# Designing a minibinder for a bacterial LysR substrate-binding domain-containing protein

Target: MSLPVEAPLLQTESLYGDRLVAVVPPGHPLAQAREVTVMQLAAEPLILGERGGNRRRIIDLFFEHAGVRPHVAMELNRDEAIKKMVEVGLGVGILPWLTVQREVHAGLLRALPIRGLKSRWELGVAYRKEDTPSEPLRAFLELCRAYLGKGGERRRVAARRS

Starting binder: GKDLIAEMAENKKVVENDEPFEMLESAFEERLKKDDNLSEEERKRRVKEFMELLYELIEKGEIALYQRDEDGNVTVYLPKKKKQ

This is the structural model for those sequences.
Amino acid sequence: MSLPVEAPLLQTESLYGDRLVAVVPPGHPLAQAREVTVMQLAAEPLILGERGGNRRRIIDLFFEHAGVRPHVAMELNRDEAIKKMVEVGLGVGILPWLTVQREVHAGLLRALPIRGLKSRWELGVAYRKEDTPSEPLRAFLELCRAYLGKGGERRRVAARRS
Amino acid sequence: GKDLIAEMAENKKVVENDEPFEMLESAFEERLKKDDNLSEEERKRRVKEFMELLYELIEKGEIALYQRDEDGNVTVYLPKKKKQ
Repeated sequence: MSLPVEAPLLQTESLYGDRLVAVVPPGHPLAQAREVTVMQLAAEPLILGERGGNRRRIIDLFFEHAGVRPHVAMELNRDEAIKKMVEVGLGVGILPWLTVQREVHAGLLRALPIRGLKSRWELGVAYRKEDTPSEPLRAFLELCRAYLGKGGERRRVAARRS
Repeated sequence: GKDLIAEMAENKKVVENDEPFEMLESAFEERLKKDDNLSEEERKRRVKEFMELLYELIEKGEIALYQRDEDGNVTVYLPKKKKQ
């Protein structure tokens, strides 16, 4: 417990990441919500990936820990198929945000945060916090910030176009 | 003392794995594709330079690539590929 997991001398920058979101068609009653709960999801016909993967394990444990049994209407092994079935109104999906962001931007789907689901992951870099970092480190970090900095879910527009 | 990877190994899982590096390489290349003024050759060259800089910094112990998973566990990655 007293392990120094985040040493005060280290600085980190997240470069890439994702998390699971609930995916519904735009006309779905849940589409107007700010987030969805485990109980709301359990009441919906779910379209999920097949068992055996870490993603499906995370989802199954989420329902198990809440003490509810979901209604899994379909199990499909391709995210593109899941998206299509959700688009046509056959159920609610649980998918990575990056997988669905194009359809959400196009208005074909709505993506909603899932309350209490721990599914966030990130890929980043760590380096020592120094007053004058080396020239190669400075150059590398500038490239990361120019092209990757909000490359996960938060800011695509950080990359400037002239 | 100044080897960042050795210091982090005291407190974090360290794994040799090329996949996170390939993921970062692809992400960087995809962002460069949005620049209408870059040829495919120039894009590939810049991706190569970016990745070589990363590998150099890791070798010098100045930077570490990490992943934080869904449970908050942190893994530090090293490339499997040897540079000659």

All structures and binding effects here are inferred by computation, not observed in experiments.

## Helix 2 and strand 2

Problem: The starting binder is our parent. Its Arg31 hydrogen-bonds to the backbone of target Tyr147, its Arg68 forms a salt bridge with target Glu122, and its Asp35 and Lys80 have no steady partners. Do R31G, D35R, R68K and K80P together strengthen, weaken or preserve binding?

Solution: They preserve it, by this prediction, so the parent stays. Binder Lys68 loses the salt bridge but keeps its backbone hydrogen bond. Binder Arg35 and Asp36 reach target Tyr147, perhaps compensating for Arg31.

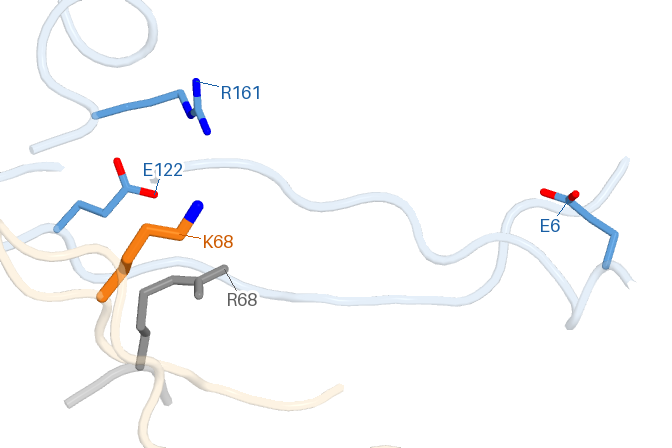
R68K near target Glu122, with the old side chain gray, the new one orange and target residues blue. In every panel, a dashed line is a polar contact in that particular model; only those that persist from model to model count as bonds in the text.

Problem: Binder Met8, Arg31 and Gln67 touch target Ala126, Tyr147 and Trp121, respectively. Do M8Y, R31E and Q67E improve binding?

Solution: No, predicted binding stays about the same. Binder Tyr8 adds target Leu10 and Thr12, and binder Glu19 pairs with target Arg55. Losing the hydrogen bond at binder position 31 and contacts with target Leu148 may offset these gains.

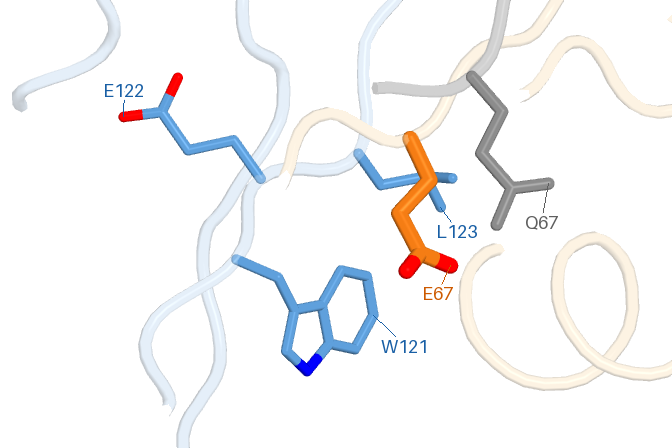
Q67E beside target Trp121, Glu122 and Leu123.

## Helix 3 and the loops

Problem: Binder Phe50 and Leu53 cover the helical patch around target Phe140. Binder Pro20 grazes target Leu123, and binder Lys34 is free. With P20I, K34D, F50V and L53Y, is binding tightened or loosened?

Solution: Seemingly neither, in the model. Binder Val50 gives up target Cys144 and Leu148, while the larger Tyr53 extends to target Leu143. Binder Ile20 meets target Leu123 and binder Asp34 pairs with target Arg102, so gains may balance losses.

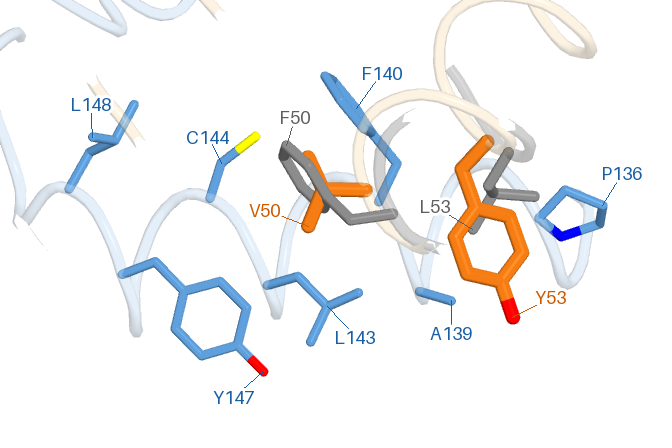
F50V and L53Y by target Phe140, Leu143 and Cys144.

Problem: Binder Glu62 hydrogen-bonds to target Ser134, binder Glu70 lies along target Lys118 to Arg120, and binder Asp36 has no steady partner. Is it true that D36F, E62I and E70D would leave binding unaffected?

Solution: Yes, predicted binding is essentially unaffected. Binder Asp70 hydrogen-bonds to the target backbone. Binder Ile62 meets target Leu137, but its neighbors Leu57 and Ile63 let go of it, suggesting a simple exchange of contacts.

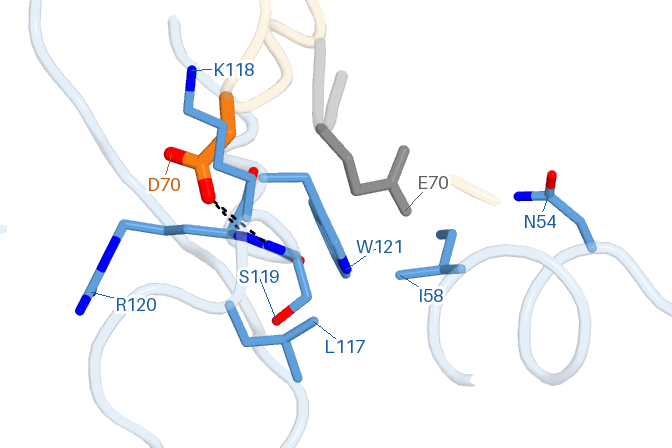
E70D beside target Lys118, Ser119 and Arg120.

## Helix 2 and the flanking contacts

Problem: Binder Met23 touches target Tyr16 and Trp121, binder Leu24 touches target Leu15, and binder Arg31 bonds to target Tyr147. How would binding shift with M23L, L24I and R31M?

Solution: It is not expected to shift. Binder Leu23 and Ile24 both reach target Leu123. Binder Met31 still rests against target Tyr147 without a hydrogen bond, which again looks dispensable.

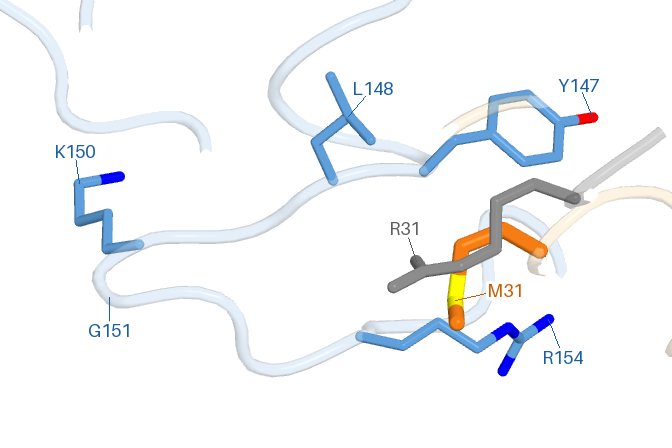
R31M near target Tyr147 and Leu148.

Problem: Binder Leu54, Glu62, Arg68 and Glu70 engage target Phe140, Ser134, Glu122 and the Lys118 loop, respectively. Do L54I, E62K, R68L and E70K strengthen, weaken or preserve binding?

Solution: They preserve it, by this estimate. Binder Ile54 keeps its partner, and binder Lys62 pairs with target Glu130. Binder Leu68 loses the salt bridge but retains its backbone bond, which may matter more.

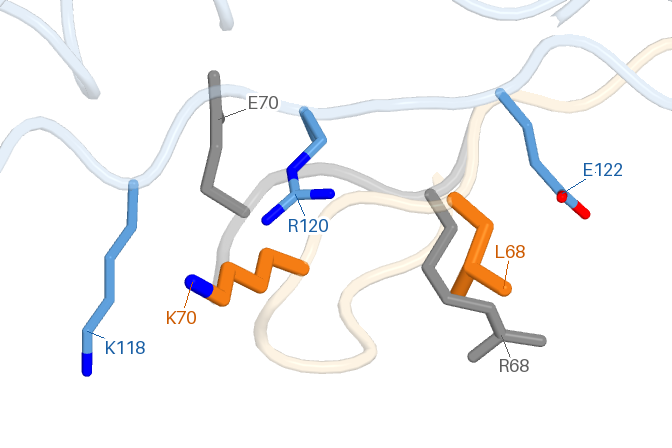
E70K and R68L near target Lys118, Arg120 and Glu122, with the old binder laid onto the new pose.

Problem: Binder Lys2 and Glu62 hydrogen-bond to target Arg128 and Ser134. Binder Leu24 touches target Leu15, and binder Leu57 spans target Pro136, Leu137 and Phe140. Do K2E, L24I, L57T and E62Q improve binding?

Solution: No, computed binding is about the same. Both hydrogen bonds go, and binder Thr57 keeps only target Pro136. Binder Ile24 adds target Leu123, but the contacts do not fully explain this tolerance.

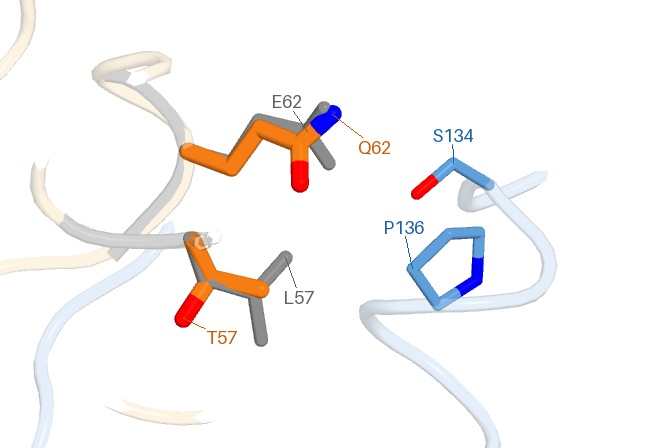
E62Q and L57T near target Ser134 and Pro136, with the old binder laid onto the new pose.

Problem: Our parent is still the starting binder, whose Met23 touches target Tyr16 and Trp121 and whose Glu30 and Lys33 lack steady partners. With M23D, E30L and K33R, is binding tightened or loosened?

Solution: Tightened, by the look of the prediction, and this mutant becomes the parent. Binder Asp23 and Glu19 form salt bridges with target Arg55, while binder Asp23 and Leu24 make backbone hydrogen bonds to target Tyr16. Binder Leu30 and Arg33 lie against target Arg102. This broader attachment plausibly outweighs the like charges facing target Asp79 and Arg102, though no single mutation can take the credit.

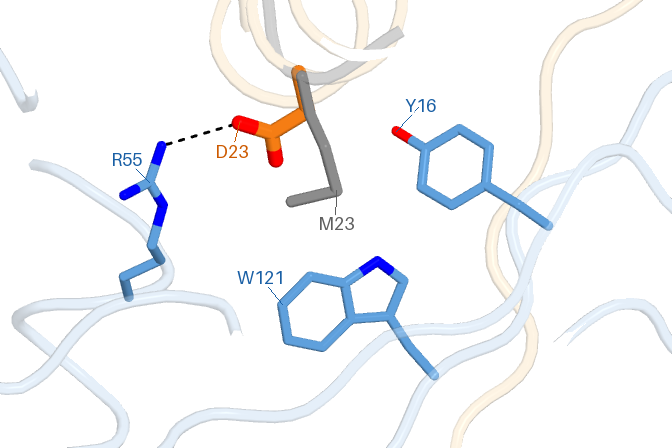
M23D among target Tyr16, Arg55 and Trp121, with the old binder laid onto the new pose.

## The hydrophobic contacts and their polar rim

Problem: Binder Glu7 pairs with target Arg128, binder Leu53 and Leu54 touch target Phe140, and binder Leu65 touches target Leu123. Is it true that E7D, L53F, L54I and L65R would leave binding unaffected?

Solution: No, predicted binding drops sharply, and the model finds no reliable way to place the binder. L54I and an aromatic residue at binder position 53 were tolerated earlier. Suspicion therefore falls on L65R, which puts a charge at a hydrophobic contact, though it is not isolated.

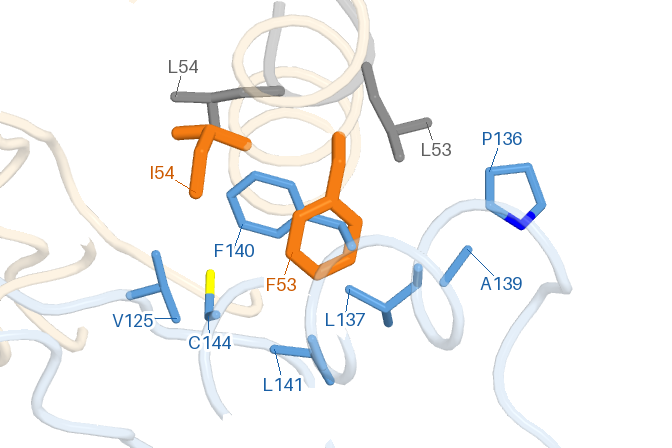
L53F and L54I near target Pro136 and Phe140, with the mutant laid onto the parent's pose.

Problem: Binder Lys2 and Glu62 bond to target Arg128 and Ser134, binder Asp69 skims target Arg120 and Trp121, and binder Asn17 is free. How would binding shift with K2M, N17K, E62L and D69E?

Solution: It would likely weaken, according to the model. Both bonds disappear, but that was tolerated before. More telling may be the loss of both salt bridges to target Arg55 and binder Leu24's bond to target Tyr16. The parent stays.

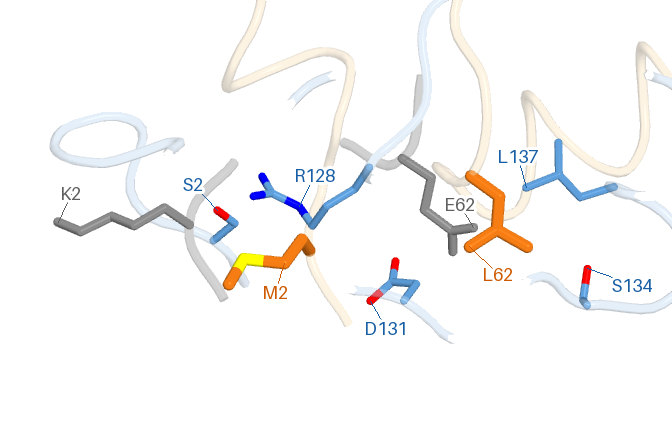
E62L and K2M near target Arg128, Ser134 and Leu137.

Problem: Binder Glu19 pairs with target Arg55, and binder Arg31 bonds to target Tyr147 and Leu148. Binder Leu57 covers the patch around target Phe140, and binder Leu65 touches target Leu123. Do E19S, R31Y, L57A and L65S strengthen, weaken or preserve binding?

Solution: They weaken it greatly, by this estimate. Binder Ser19 and Ser65 hardly reach the target, Tyr31 and Ala57 keep only target Leu148 and Leu137, and the bonds to target Tyr16 vanish. Both mutants replacing binder Leu65 fare badly, suggesting that it needs hydrophobic bulk.

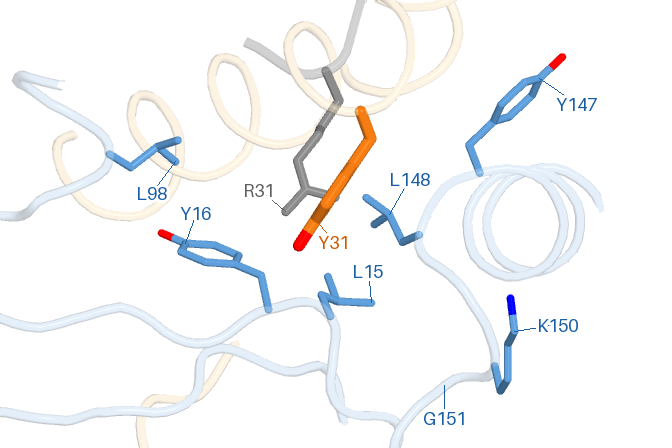
R31Y near target Tyr147 and Leu148.

## Helix 2 and the strand pairing

Problem: Binder Ala27 sits against target Tyr16, binder Leu53 and Leu57 cover target Pro136 and Phe140, and binder Ala64 pairs its backbone with target Ala126. Do A27T, L53G, L57I and A64L improve binding?

Solution: No, it is predicted to bind worse. Binder Ile57 and Leu64 keep their contacts, but Gly53 gives up nearly all of its own and may destabilize its helix. Binder Thr27 hydrogen-bonds to target Tyr16, yet the pose shifts and the salt bridges to target Arg55 break, a plausible further cost.

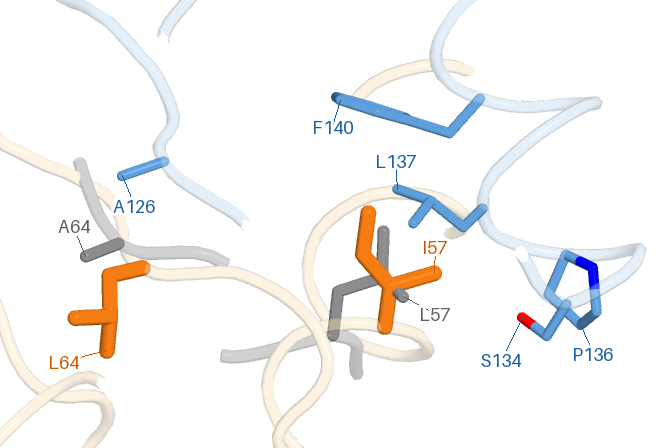
L57I and A64L near target Ala126, Leu137 and Phe140.

Problem: Binder Leu4 touches target Arg128, and binder Leu30 touches target Arg102. Binder Gln67 lies against target Trp121 and Leu123, and binder Arg68 pairs with target Glu122. With L4A, L30I, Q67N and R68A, is binding tightened or loosened?

Solution: Loosened, in the model. Binder Ala4 makes only glancing contact, Ile30 moves to target Leu98, and Asn67 trades target Leu123 for a bond to target Asn54. Binder Ala68 loses the salt bridge, and Leu24 its bond to target Tyr16. These losses probably add up.

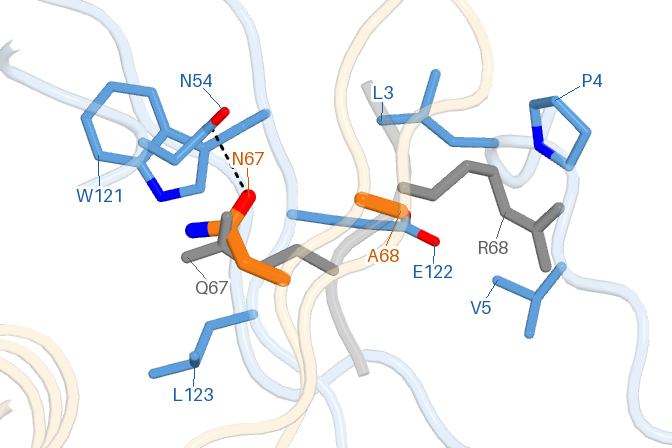
R68A and Q67N near target Asn54, Trp121 and Glu122.

Problem: Binder Lys2 bonds to target Arg128, and binder Arg31 to target Tyr147 and Leu148. Binder Tyr66 lies across target Thr12, Gly124 and Val125. Is it true that K2Q, R31W and Y66M would leave binding unaffected?

Solution: Yes, essentially unaffected, as computed. Binder Met66 retains the backbone bond to target Gly124. Binder Trp31 spreads over target Tyr16, Tyr147, Leu148 and Gly151, perhaps offsetting the lost polar contacts. The parent stays.

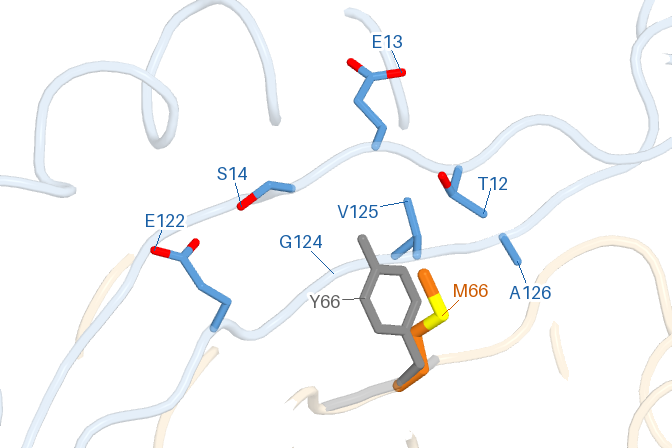
Y66M beside target Thr12, Gly124 and Ala126.

Problem: Binder Ala27 and Leu32 touch target Tyr16 and Tyr147, while binder Ala64 and Tyr66 pair with target Ala126 and Gly124. How would binding shift with A27M, L32F, A64V and Y66F?

Solution: It is expected to weaken. The strand pairing and binder position 32's contact survive, and binder Met27 adds target Leu98 and Leu148. However, binder Asp23 and Leu24 lose their bonds to target Tyr16. Extra bulk at binder position 27 may disturb them, although position 64 grows in both mutants that test this.

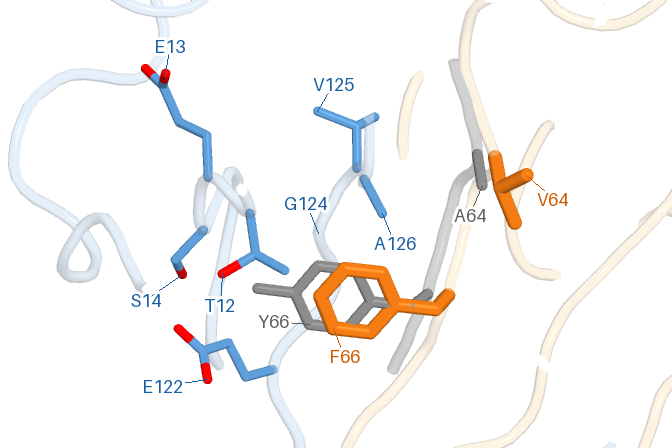
Y66F and A64V beside target Thr12, Gly124 and Ala126.

## Helix 2 and the binder's outer contacts

Problem: Binder Glu19 and Arg68 form salt bridges with target Arg55 and Glu122, and binder Glu70 lies against target Lys118 and Arg120. Do E19V, R68H and E70Q strengthen, weaken or preserve binding?

Solution: They weaken it, by this prediction. Binder His68 and Gln70 keep backbone bonds, but Val19 leaves the interface. Binder Asp23 also releases target Arg55, and the bonds to target Tyr16 go, suggesting that Glu19 helps seat helix 2.

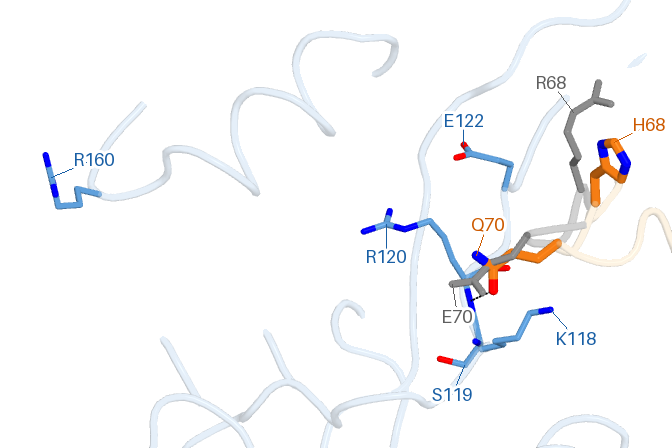
E70Q and R68H near target Ser119, Arg120 and Glu122.

Problem: Binder Asp23 engages target Tyr16 and Arg55, binder Phe28 and Leu54 touch target Tyr147 and Phe140, and binder Val15 is free. Do V15E, D23N, F28Y and L54N improve binding?

Solution: No, modelled binding is worse. Binder Tyr28 adds target Leu148, but neutral Asn23 loses the salt bridge and hydrogen bond. Binder Asn54 puts a polar group against target Phe140. Either asparagine could be costly.

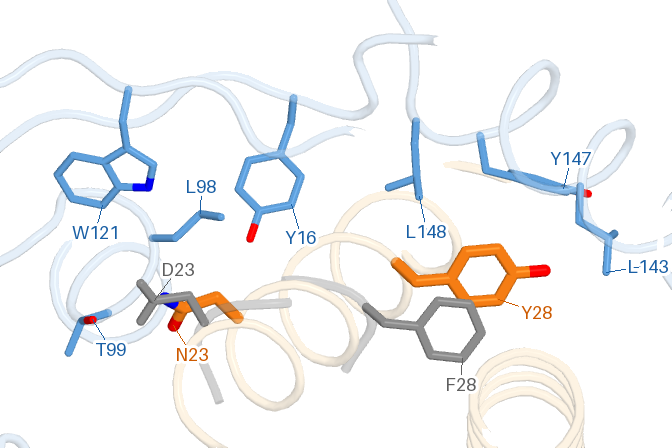
D23N and F28Y near target Tyr16, Tyr147 and Leu148.

Problem: Binder Met8 touches target Ala126, binder Phe28 touches target Tyr147, and binder Gly1 and Asn17 lack steady partners. With G1S, M8F, N17D and F28Y, is binding tightened or loosened?

Solution: Tightened, by this estimate, and the mutations are kept. Binder Phe8 covers target Leu10, Thr12 and Ala126, binder Tyr28 adds target Leu148, and binder Asp17 brushes target Gly53 and Asn54. Binder Leu4 and Glu7 gain contacts too. Broader packing is a plausible cause, but M8Y and F28Y made the same contacts in mutants that did not improve, so credit belongs to the combination.

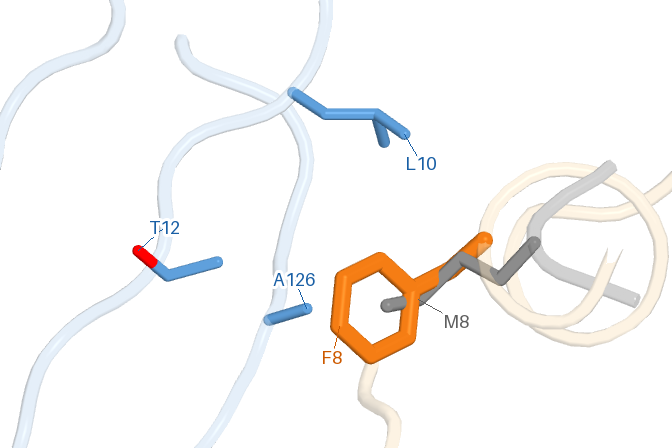
M8F beside target Leu10, Thr12 and Ala126.

## What this target wants from a binder

The best design carries G1S, M8F, N17D, M23D, F28Y, E30L and K33R, and its predicted binding is far better than the starting binder's.

Final binder: SKDLIAEFAENKKVVEDDEPFEDLESAYELRLRKDDNLSEEERKRRVKEFMELLYELIEKGEIALYQRDEDGNVTVYLPKKKKQ

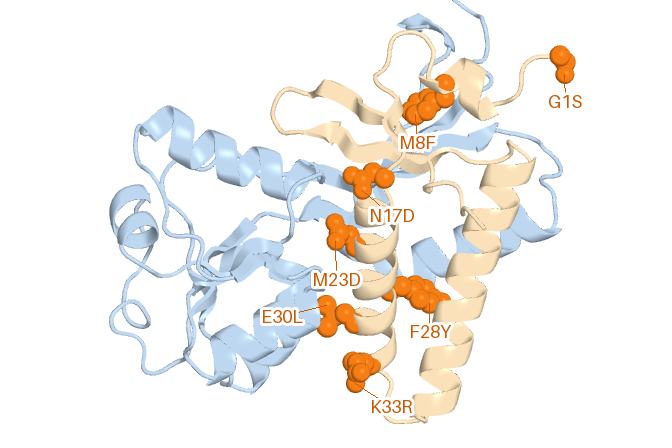
The final complex, with the target pale blue, the binder pale orange and side chains that differ from the start as orange spheres.

The predictions favor a binder strand whose positions 64, 66 and 68 pair with the backbone of target Ala126, Gly124 and Glu122, with leucine at binder position 65 against target Leu123. They favor hydrophobic binder residues at 50, 53, 54, 57 and 63 around target Phe140. The best design also has aromatic rings at 8 and 28, facing target Leu10 and Tyr147.

On binder helix 2, they favor acidic residues at 19 and 23 for target Arg55, backbone bonds from 23 and 24 to target Tyr16, and leucine at 30 near target Arg102. Binder positions 2, 31 and 62 appear more forgiving.

Since mutations always come in groups, the cautions are inferences. The predictions disfavor charged or small polar residues at binder position 65, loss of the acids at 19 and 23, glycine at 53, and enlarging the alanines at 27 and 64 together.